Client: What is the target?

Consultant: An HxlR-type helix-turn-helix domain protein from a Thermoprotei archaeon, possibly just one domain of it.

Client: The target sequence is: MKREFWRALRVAEPFTASYIYEILLEISKGPKRFVDLKEACPNEKTRSKRLKELLRKQLIKAVVLEDPFNRPRIFYVLTEKGDRVLSALRKLREVCVEKG

The starting antibody Fv is: VH: EVQLVESGGGLVQPGGSLRLSCAASGFTLDDDLIHWVRQAPGKGLEWVARINLKKGNTNYADSVKGRFTISADTSKNTAYLQMNSLRAEDTAVYYCARADDGKVFRGLDYWGQGTLVTVSS VL: DIQMTQSPSSLSASVGDRVTITCRASQDIVNLLAWYQQKPGKAPKLLIYSKYNLESGVPSRFSGSGSGTDFTLTISSLQPEDFATYYCQQLLFRTFTFGQGTKVEIK

Co-folded model of the target and the binder:
């Protein structure tokens, strides 16, 4: 645990980079469709890749909900684990952008 | 500013009819979802009906199905609740409320001040 | 239909107290829960949407939490203006049922 954790922190930059936090933050505001995440991650190939990673890590789940027009659509929602990770990333981001 | 103003409440006998209006300003009723929510005196909130103004889809609570009809006239920027076959248990303050279509599942972010409907012999 | 059960029905607390209100859904509502505040003679006001997101202009002393079927509204330091009745509402699918309400009285 301790070695694997520290190793993940040092080499996890591709997955702790931008878009992961922004995508999680937007999904935390309510269920989101793929197109609703354009502002958080404008590039569609990158957005698709990030969502697949988040699904695989069980930080989000896909559910079928009816939109306001009563049509079934796929929406992404945060899992409980996703909520905890977002909270940790928020705290980390606050520390990292703070100038001492 | 978004504003919703209800009107048309009053005293009516059981079995009677009443039409409530919900006039909107500060936004156009062509994209939003309008809900009616009622509150009997001293009681909690009860969801009554919803209309999707873009498609005209409607949903009703079981307690009012077949008796109430929600509609809208977008040229007047106004939603309506036609209430027929009224019963004593329909006595309540009736609120209209908005859900922003672009913020799906966000809840009811704007409410009118309500109009009182009293059903009594 | 999805039943929403709030507890307690009422509570009394002092200014500065931490207040917790719970809401239980009869089935998983996929975090589609809103909280409202209603003061006597006034329309309800949206406080929290999608479980924990504060509506614009709502003080940061209000927070939401929970998952699945069990949800909580917390007021970290109760203020005199927080005397009100609080409602939860589920937004899953076509029925939008409210809880029965929790009246918060200030001692």
């Amino acid at each position: 645990m301790k070695r694997e954790f520290w190793r993940a922190l040092r080499v996890a930059e591709p997955f702790t980079a931008s878009y992961i936090y922004e995508i999680l933050l937007e999904i935390s505001k309510g269920p989101k469709r793929f197109v609703d995440l354009k502002e958080a991650c404008p590039n569609e190939k990158t957005r698709s890749k990030r969502l697949k990673e988040l699904l695989r890590k069980q930080l989000i789940k896909a559910v079928v909900l009816e939109d306001p027009f009563n049509r079934p659509r796929i929406f992404y929602v945060l899992t409980e684990k996703g909520d905890r990770v977002l909270s940790a990333l928020r705290k980390l981001r606050e520390v990292c952008v703070e100038k001492g | 500013e978004v504003q919703l103003v209800e009107s048309g409440g009053g005293l009516v006998q059981p079995g009677g009819s009443l039409r409530l209006s919900c006039a909107a300003s500060g936004f156009t009723l062509d994209d939003d979802l309008i809900h009616w929510v009622r509150q009997a005196p001293g009681k909690g909130l009860e969801w009554v009906a919803r209309i999707n103004l873009k498609k005209g889809n409607t949903n009703y609570a079981d307690s009012v199905k077949g008796r109430f009809t929600i509609s809208a006239d977008t040229s007047k920027n106004t939603a309506y609740l036609q209430m027929n076959s009224l019963r004593a248990e329909d006595t309540a303050v009736y609120y209209c409320a908005r859900a922003d279509d672009g913020k799906v599942f966000r809840g009811l972010d704007y409410w009118g001040q309500g109009t009182l409907v009293t059903v009594s012999s | 239909d999805i039943q929403m059960t709030q507890s307690p029905s009422s509570l009394s607390a002092s200014v500065g107290d931490r207040v917790t209100i719970t809401c239980r859904a009869s089935q998983d509502i996929v975090n589609l829960l809103a909280w409202y505040q209603q003061k006597p003679g006034k329309a309800p006001k949206l406080l929290i949407y999608s479980k924990y997101n504060l509506e614009s202009g709502v003080p940061s002393r209000f927070s939401g939490s929970g998952s699945g079927t069990d949800f909580t509204l917390t007021i970290s330091s109760l203020q005199p203006e927080d005397f009100a009745t609080y409602y939860c509402q589920q937004l899953l699918f076509r029925t939008f049922t409210f809880g029965q309400g929790t009246k918060v009285e200030i001692k």

Where does it sit?

Consultant: Across helix residues Ser28, Lys29 and Asp83, strand residues including Leu65, Glu66, Asn70 and Phe75, and loop residues Pro31, Pro68 and Phe69. Every structure and binding effect here is calculated, not measured. HC and LC mark the antibody's heavy and light chains, each numbered sequentially; unmarked residues are the target's.

Client: Would the first trial, LC p.Val30Thr/p.Phe93Tyr, be a step backward?

Consultant: Yes, predicted binding worsens. LC Val30 rests against Val63 and Val77, and LC Phe93 against Glu66; neither replacement holds a contact. Threonine's hydroxyl may suit the valine patch poorly, but the mutations aren't separated.

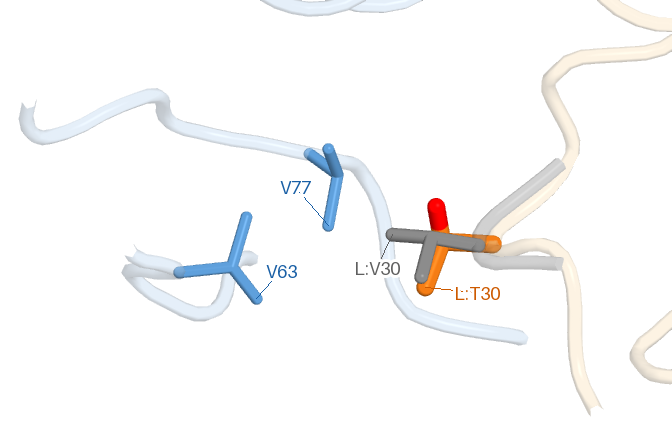
LC p.Val30Thr near Val63 and Val77, with the old side chain gray, the new one orange and target residues blue. Each close-up shows one of several predicted models, with close polar atoms joined by dashes; some don't hold up in repeat predictions, and the text doesn't count them.

Client: Is LC p.Ser50Lys/p.Phe93Ile likely to strengthen binding?

Consultant: No, it probably weakens it greatly. Originally, LC Ser50 in CDR-L2 hydrogen-bonds to the Lys29 backbone and LC Phe93 touches Glu66. The mutant has no reliable placement, so I can only suspect that a long, positive lysine fits badly beside Lys29.

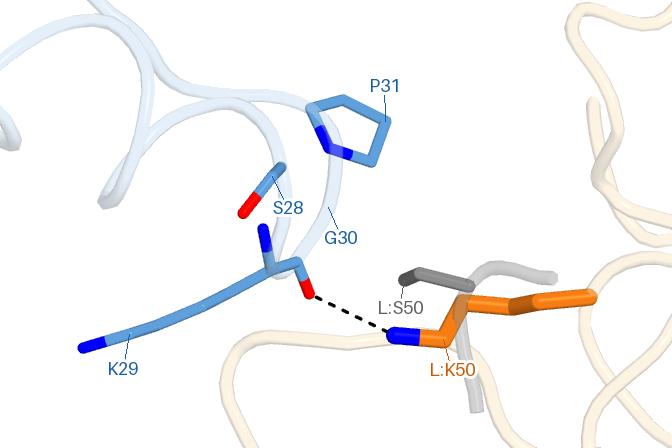
LC p.Ser50Lys with Ser28, Lys29, Gly30 and Pro31.

Client: How would LC p.Asn53Ser/p.Arg94Tyr change the interaction?

Consultant: It is predicted to weaken it sharply. LC Asn53 hydrogen-bonds to the Ser28 backbone and leans on Lys29, while LC Arg94 forms a salt bridge with Glu66. Serine is shorter and tyrosine uncharged, so either could matter, but the mutant's position is too uncertain to tell.

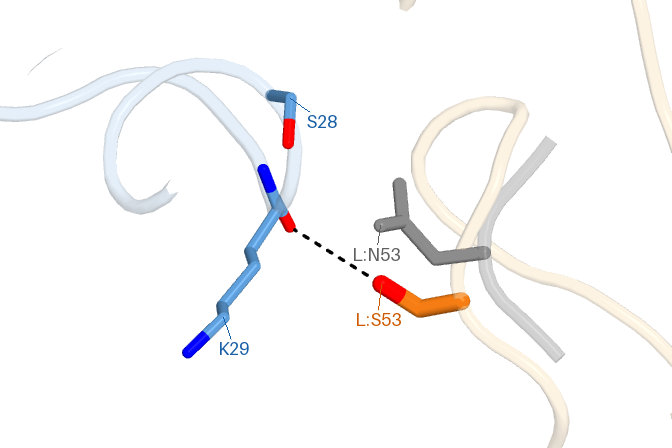
LC p.Asn53Ser with Ser28 and Lys29.

Client: Would HC p.Phe105Arg/LC p.Phe93Arg set the binder back?

Consultant: No, the prediction is more like standing still. In CDR-H3, HC Phe105 lies against Pro31, Leu65 and Phe75. Arginine keeps Leu65 and hydrogen-bonds to the Glu66 backbone, perhaps offsetting the lost packing. LC Arg93 gives up the Glu66 contact.

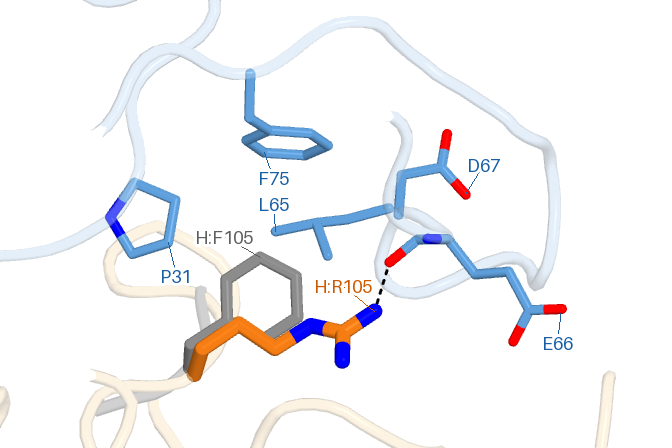
HC p.Phe105Arg with Pro31, Leu65, Glu66 and Phe75.

Client: Is HC p.Leu33Trp/LC p.Phe93Ser likely to improve binding?

Consultant: No, it is probably neutral. Tryptophan touches Pro68 as leucine does, LC Ser93 loses Glu66, and HC Asn52 drops its hydrogen bond to the Pro68 backbone. The ring at LC 93 seems dispensable.

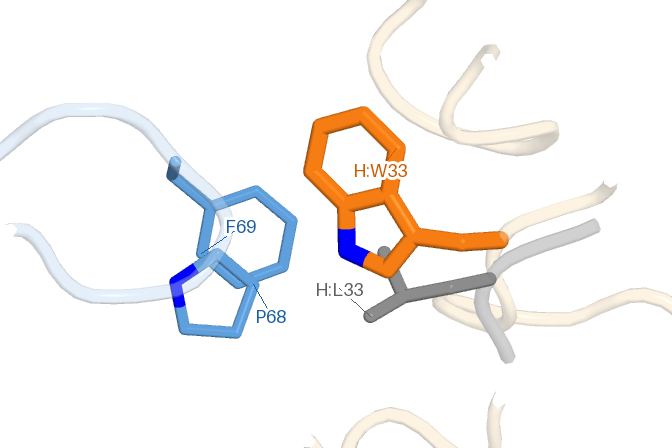
HC p.Leu33Trp with Pro68 and Phe69.

Client: What would HC p.Asn52Ala/LC p.Lys51Arg do to the interaction?

Consultant: It is expected to strengthen it, making this the best design so far. In CDR-H2, HC Ala52 trades the Pro68 backbone bond for packing on Phe69. HC Arg50 takes over that bond, and HC Asn57 gains packing and a backbone hydrogen bond at Phe69. LC Arg51 preserves the salt bridge with Asp83, though LC Asn31 loses its Leu78 backbone bond. Alanine may let the loop settle closer, but either mutation could be responsible.

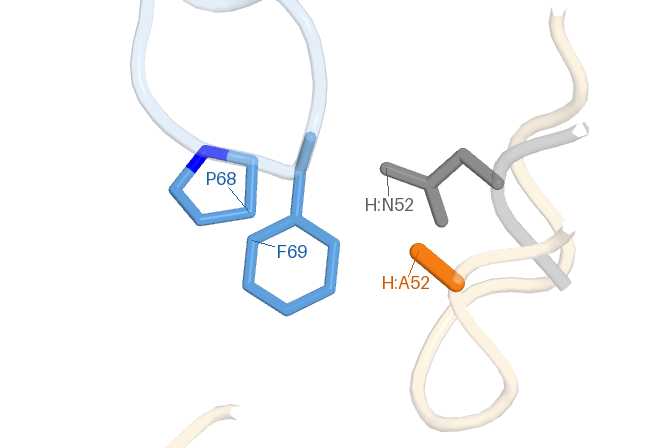
HC p.Asn52Ala with Pro68 and Phe69.

Client: From there, would HC p.Asn57Val/p.Asp101Leu be a step backward?

Consultant: No, a predicted step forward, and both mutations carry on. HC Val57 surrenders the backbone bond but lies against Phe69 and Asn70. HC Leu101 reaches Pro68 and Phe69, where aspartate has no stable contact. Covering these nonpolar rings plausibly outweighs HC Arg106 coming near the similarly charged Lys32.

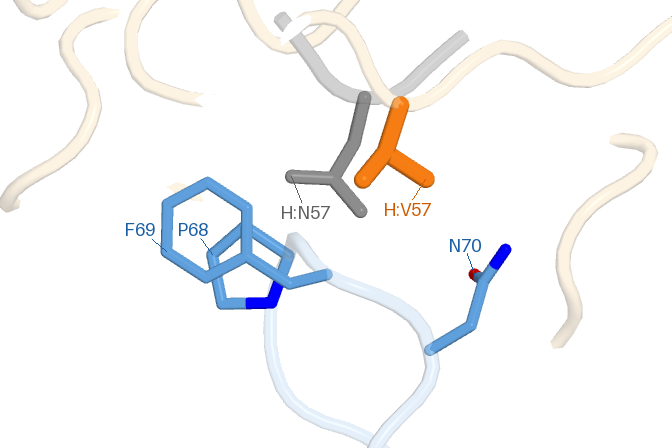
HC p.Asn57Val with Pro68, Phe69 and Asn70.

Client: Is LC p.Val30Tyr likely to tighten binding?

Consultant: No, probably no real change from the best design so far. Tyrosine swaps Val77 for Lys61, Val63 and Leu65, HC Asn59 gains a hydrogen bond to Asn70, and HC Arg106 leaves Lys32. There is apparently room for a ring, without benefit.

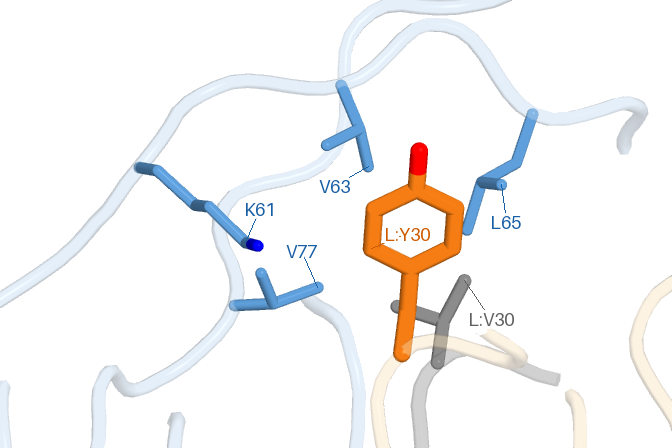
LC p.Val30Tyr with Lys61, Val63, Leu65 and Val77.

Client: How would LC p.Val30Gly/p.Tyr52Trp affect the interaction?

Consultant: It would weaken it, by prediction. Glycine has no side chain to meet Val77. LC Tyr52 touches Ser28 and Asp83 and hydrogen-bonds to the latter; tryptophan, lacking the hydroxyl, keeps only the Asp83 packing. Either loss could contribute.

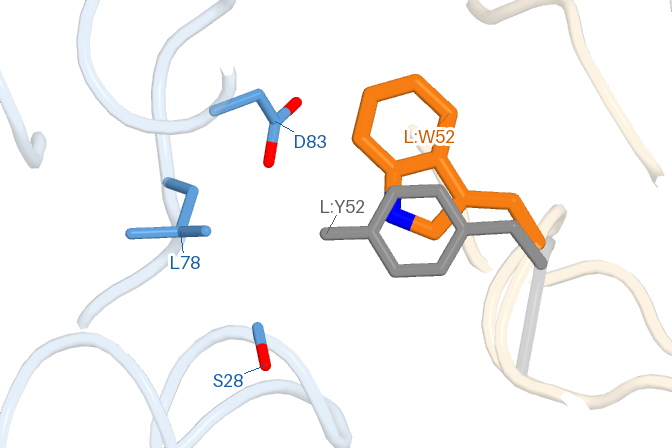
LC p.Tyr52Trp with Ser28, Leu78 and Asp83.

Client: Would LC p.Arg51Gln be a setback?

Consultant: Yes, modelled binding worsens. Neutral glutamine cannot replace the salt bridge with Asp83, and neighboring LC Tyr52 loses its hydrogen bond there too. Since both lysine and arginine make that bridge, positive charge is probably what counts.

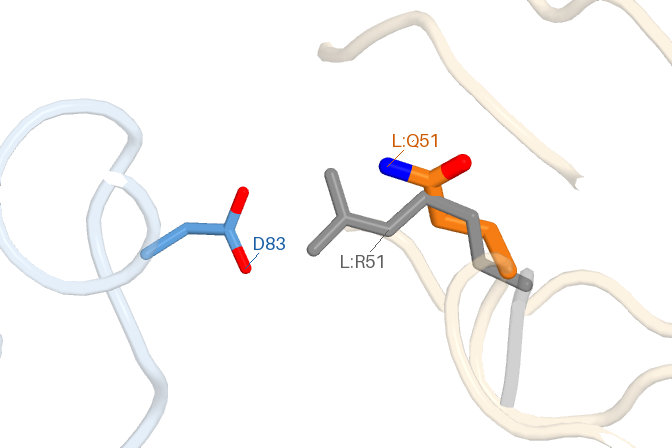
LC p.Arg51Gln with Asp83.

Client: Is HC p.Arg50Trp/p.Asn59Tyr likely to strengthen binding?

Consultant: No, it probably weakens it. Tryptophan stays against Pro68 but loses arginine's backbone bond, and tyrosine loses asparagine's faint Asn70 contact. HC Ala52 and HC Val57 both come off Phe69, suggesting the bulky rings disturb the fit. New hydrogen bonds, LC Ser67 to Glu80 and LC Arg94 to Asn70, don't appear to compensate.

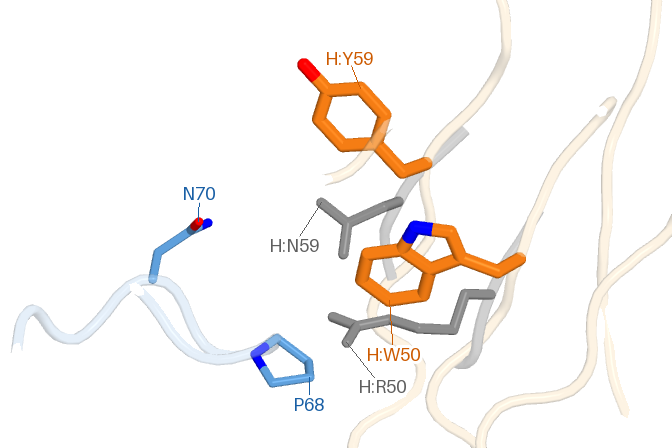
HC p.Arg50Trp/p.Asn59Tyr with Pro68 and Asn70.

Client: How would HC p.Arg106His/LC p.Leu32Met change the interaction?

Consultant: It likely wouldn't. Histidine removes the like-charge pairing with Lys32, lies against Lys29 and hydrogen-bonds to its backbone. Methionine keeps leucine's Pro31 contact and adds Leu65. These look helpful, so the contacts don't explain the result.

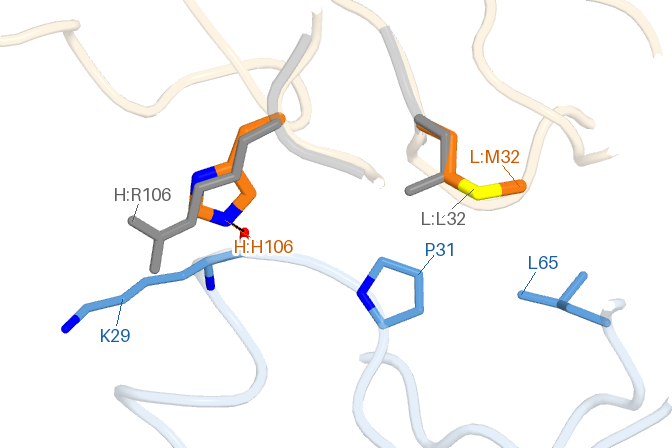
HC p.Arg106His/LC p.Leu32Met with Lys29, Pro31 and Leu65.

Client: Would HC p.Phe105Arg alone be a step backward?

Consultant: Yes, predicted binding declines. Arginine exchanges packing on Pro31 and Phe75 for the Glu66 backbone bond. The earlier, neutral trial had a different background and a partner mutation, and kept Leu65 contact. Some nonpolar packing therefore seems needed here.

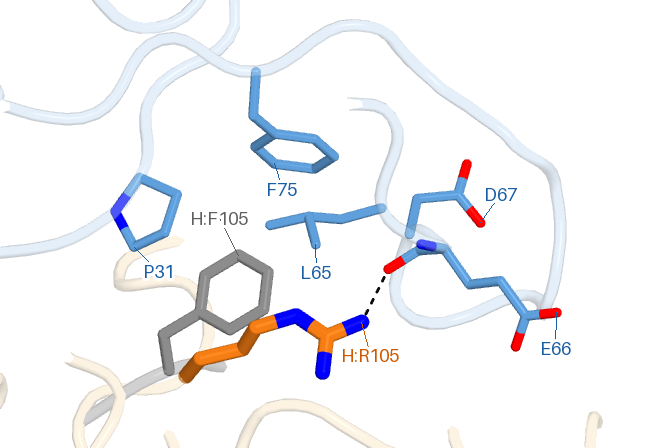
HC p.Phe105Arg with Pro31, Leu65, Glu66 and Phe75.

Client: Is LC p.Tyr52Asp/p.Arg94Lys likely to help binding?

Consultant: No, it is probably neutral. Aspartate loses tyrosine's contacts with Ser28 and Asp83. Lysine replaces the Glu66 salt bridge and Asn70 packing with a hydrogen bond to the Asp67 backbone. Why this costs so little is unclear, but neither original residue looks indispensable.

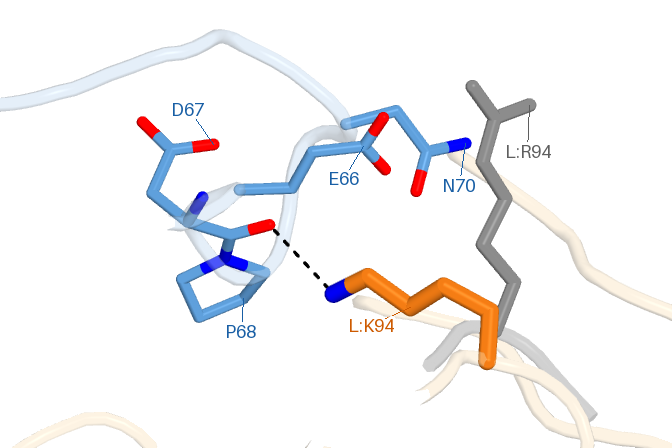
LC p.Arg94Lys with Glu66, Asp67, Pro68 and Asn70.

Client: What would LC p.Ser50Gly/p.Asn53Asp do to the interaction?

Consultant: It is predicted to weaken it severely. The hydrogen bonds from these positions to the Lys29 and Ser28 backbones disappear: glycine only grazes Lys29, and aspartate just rests against it. Neither side chain can donate a hydrogen bond. The binder also shifts, with HC Phe105 leaving Pro31, LC Val30 moving from Val77 to Pro31, and LC Arg51 bonding to the Ser28 backbone. The original pair may hold the binder in register.

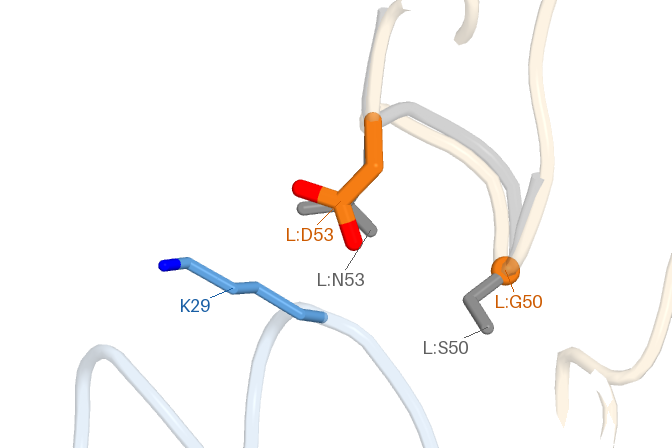
LC p.Ser50Gly/p.Asn53Asp with Lys29, the old binder overlaid on the new pose.

Client: Would HC p.Leu33Ala/LC p.Val30Ile lose ground?

Consultant: No, the binder is expected to stand still. HC Leu33 now only brushes Pro68, so alanine loses little, and isoleucine meets Val77 just as valine does.

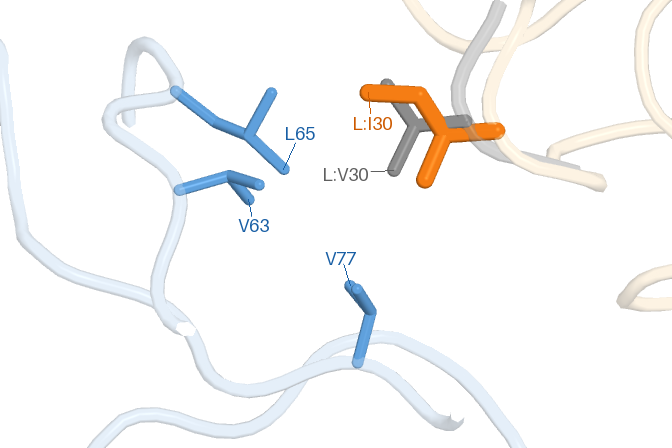
LC p.Val30Ile with Val63, Leu65 and Val77.

Client: Is LC p.Leu32Val likely to strengthen binding?

Consultant: Yes, likely, and it becomes the best design so far. This CDR-L1 valine keeps the Pro31 contact, while LC Ser50 gains packing against Lys29. The shorter side chain may let the light chain sit closer.

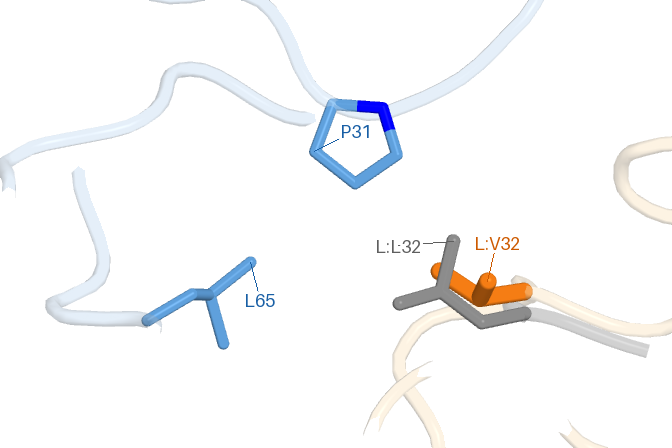
LC p.Leu32Val with Pro31 and Leu65.

Client: How would HC p.Asp30Ser/p.Lys54Gln change the interaction?

Consultant: It likely wouldn't, so neither is kept. HC 30 has no lasting contact either way. Glutamine lies against Phe69 as lysine does, suggesting that the charge is unimportant there.

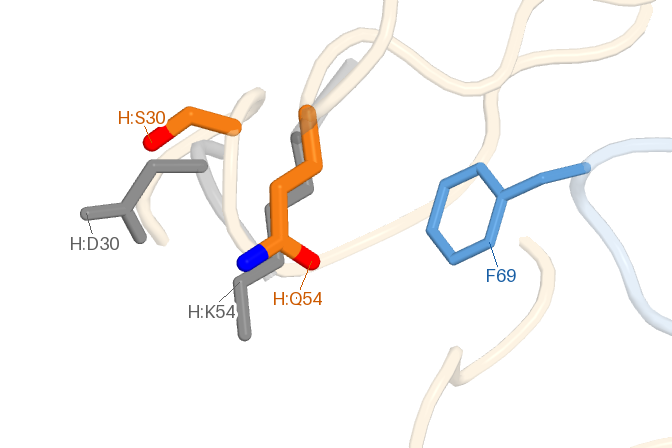
HC p.Asp30Ser/p.Lys54Gln with Phe69.

Client: Which design is best overall?

Consultant: The one carrying HC p.Asn52Ala/p.Asn57Val/p.Asp101Leu and LC p.Leu32Val/p.Lys51Arg. It is predicted to bind far better than the start, with a confidently modelled interface.

Its sequence is: VH: EVQLVESGGGLVQPGGSLRLSCAASGFTLDDDLIHWVRQAPGKGLEWVARIALKKGVTNYADSVKGRFTISADTSKNTAYLQMNSLRAEDTAVYYCARADLGKVFRGLDYWGQGTLVTVSS VL: DIQMTQSPSSLSASVGDRVTITCRASQDIVNVLAWYQQKPGKAPKLLIYSRYNLESGVPSRFSGSGSGTDFTLTISSLQPEDFATYYCQQLLFRTFTFGQGTKVEIK

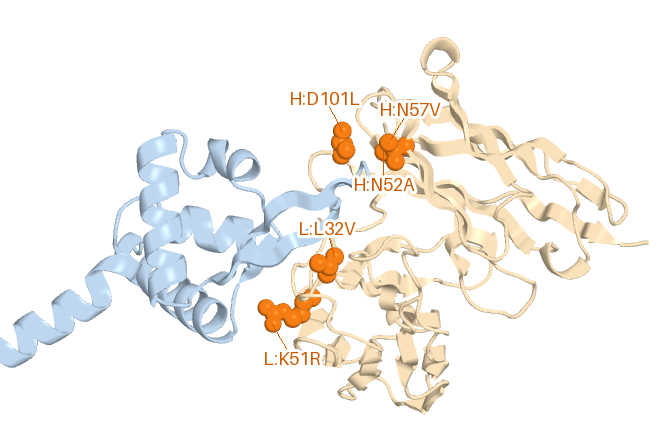
The whole final complex, target pale blue and binder pale orange, with side chains that differ from the start as orange spheres.

Client: So what does this target want from a binder?

Consultant: The predictions favor nonpolar cover for Pro68 and Phe69, from alanine at HC 52, valine at HC 57 and leucine at HC 101, with HC Arg50 bonding to the Pro68 backbone and Asn70. Around Pro31, they favor phenylalanine at HC 105 and a compact valine at LC 32. Asp83 calls for a positive residue at LC 51. The Ser28 and Lys29 backbones suit the hydrogen bonds of LC Asn53 and LC Ser50: every trial changing either fares much worse, though each involves paired mutations.

HC 33 and LC 93 look tolerant, and LC 30 accepts valine, isoleucine or tyrosine. The predictions argue against neutralizing LC 51, putting arginine alone at HC 105, or placing bulky rings at HC 50 and HC 59 together.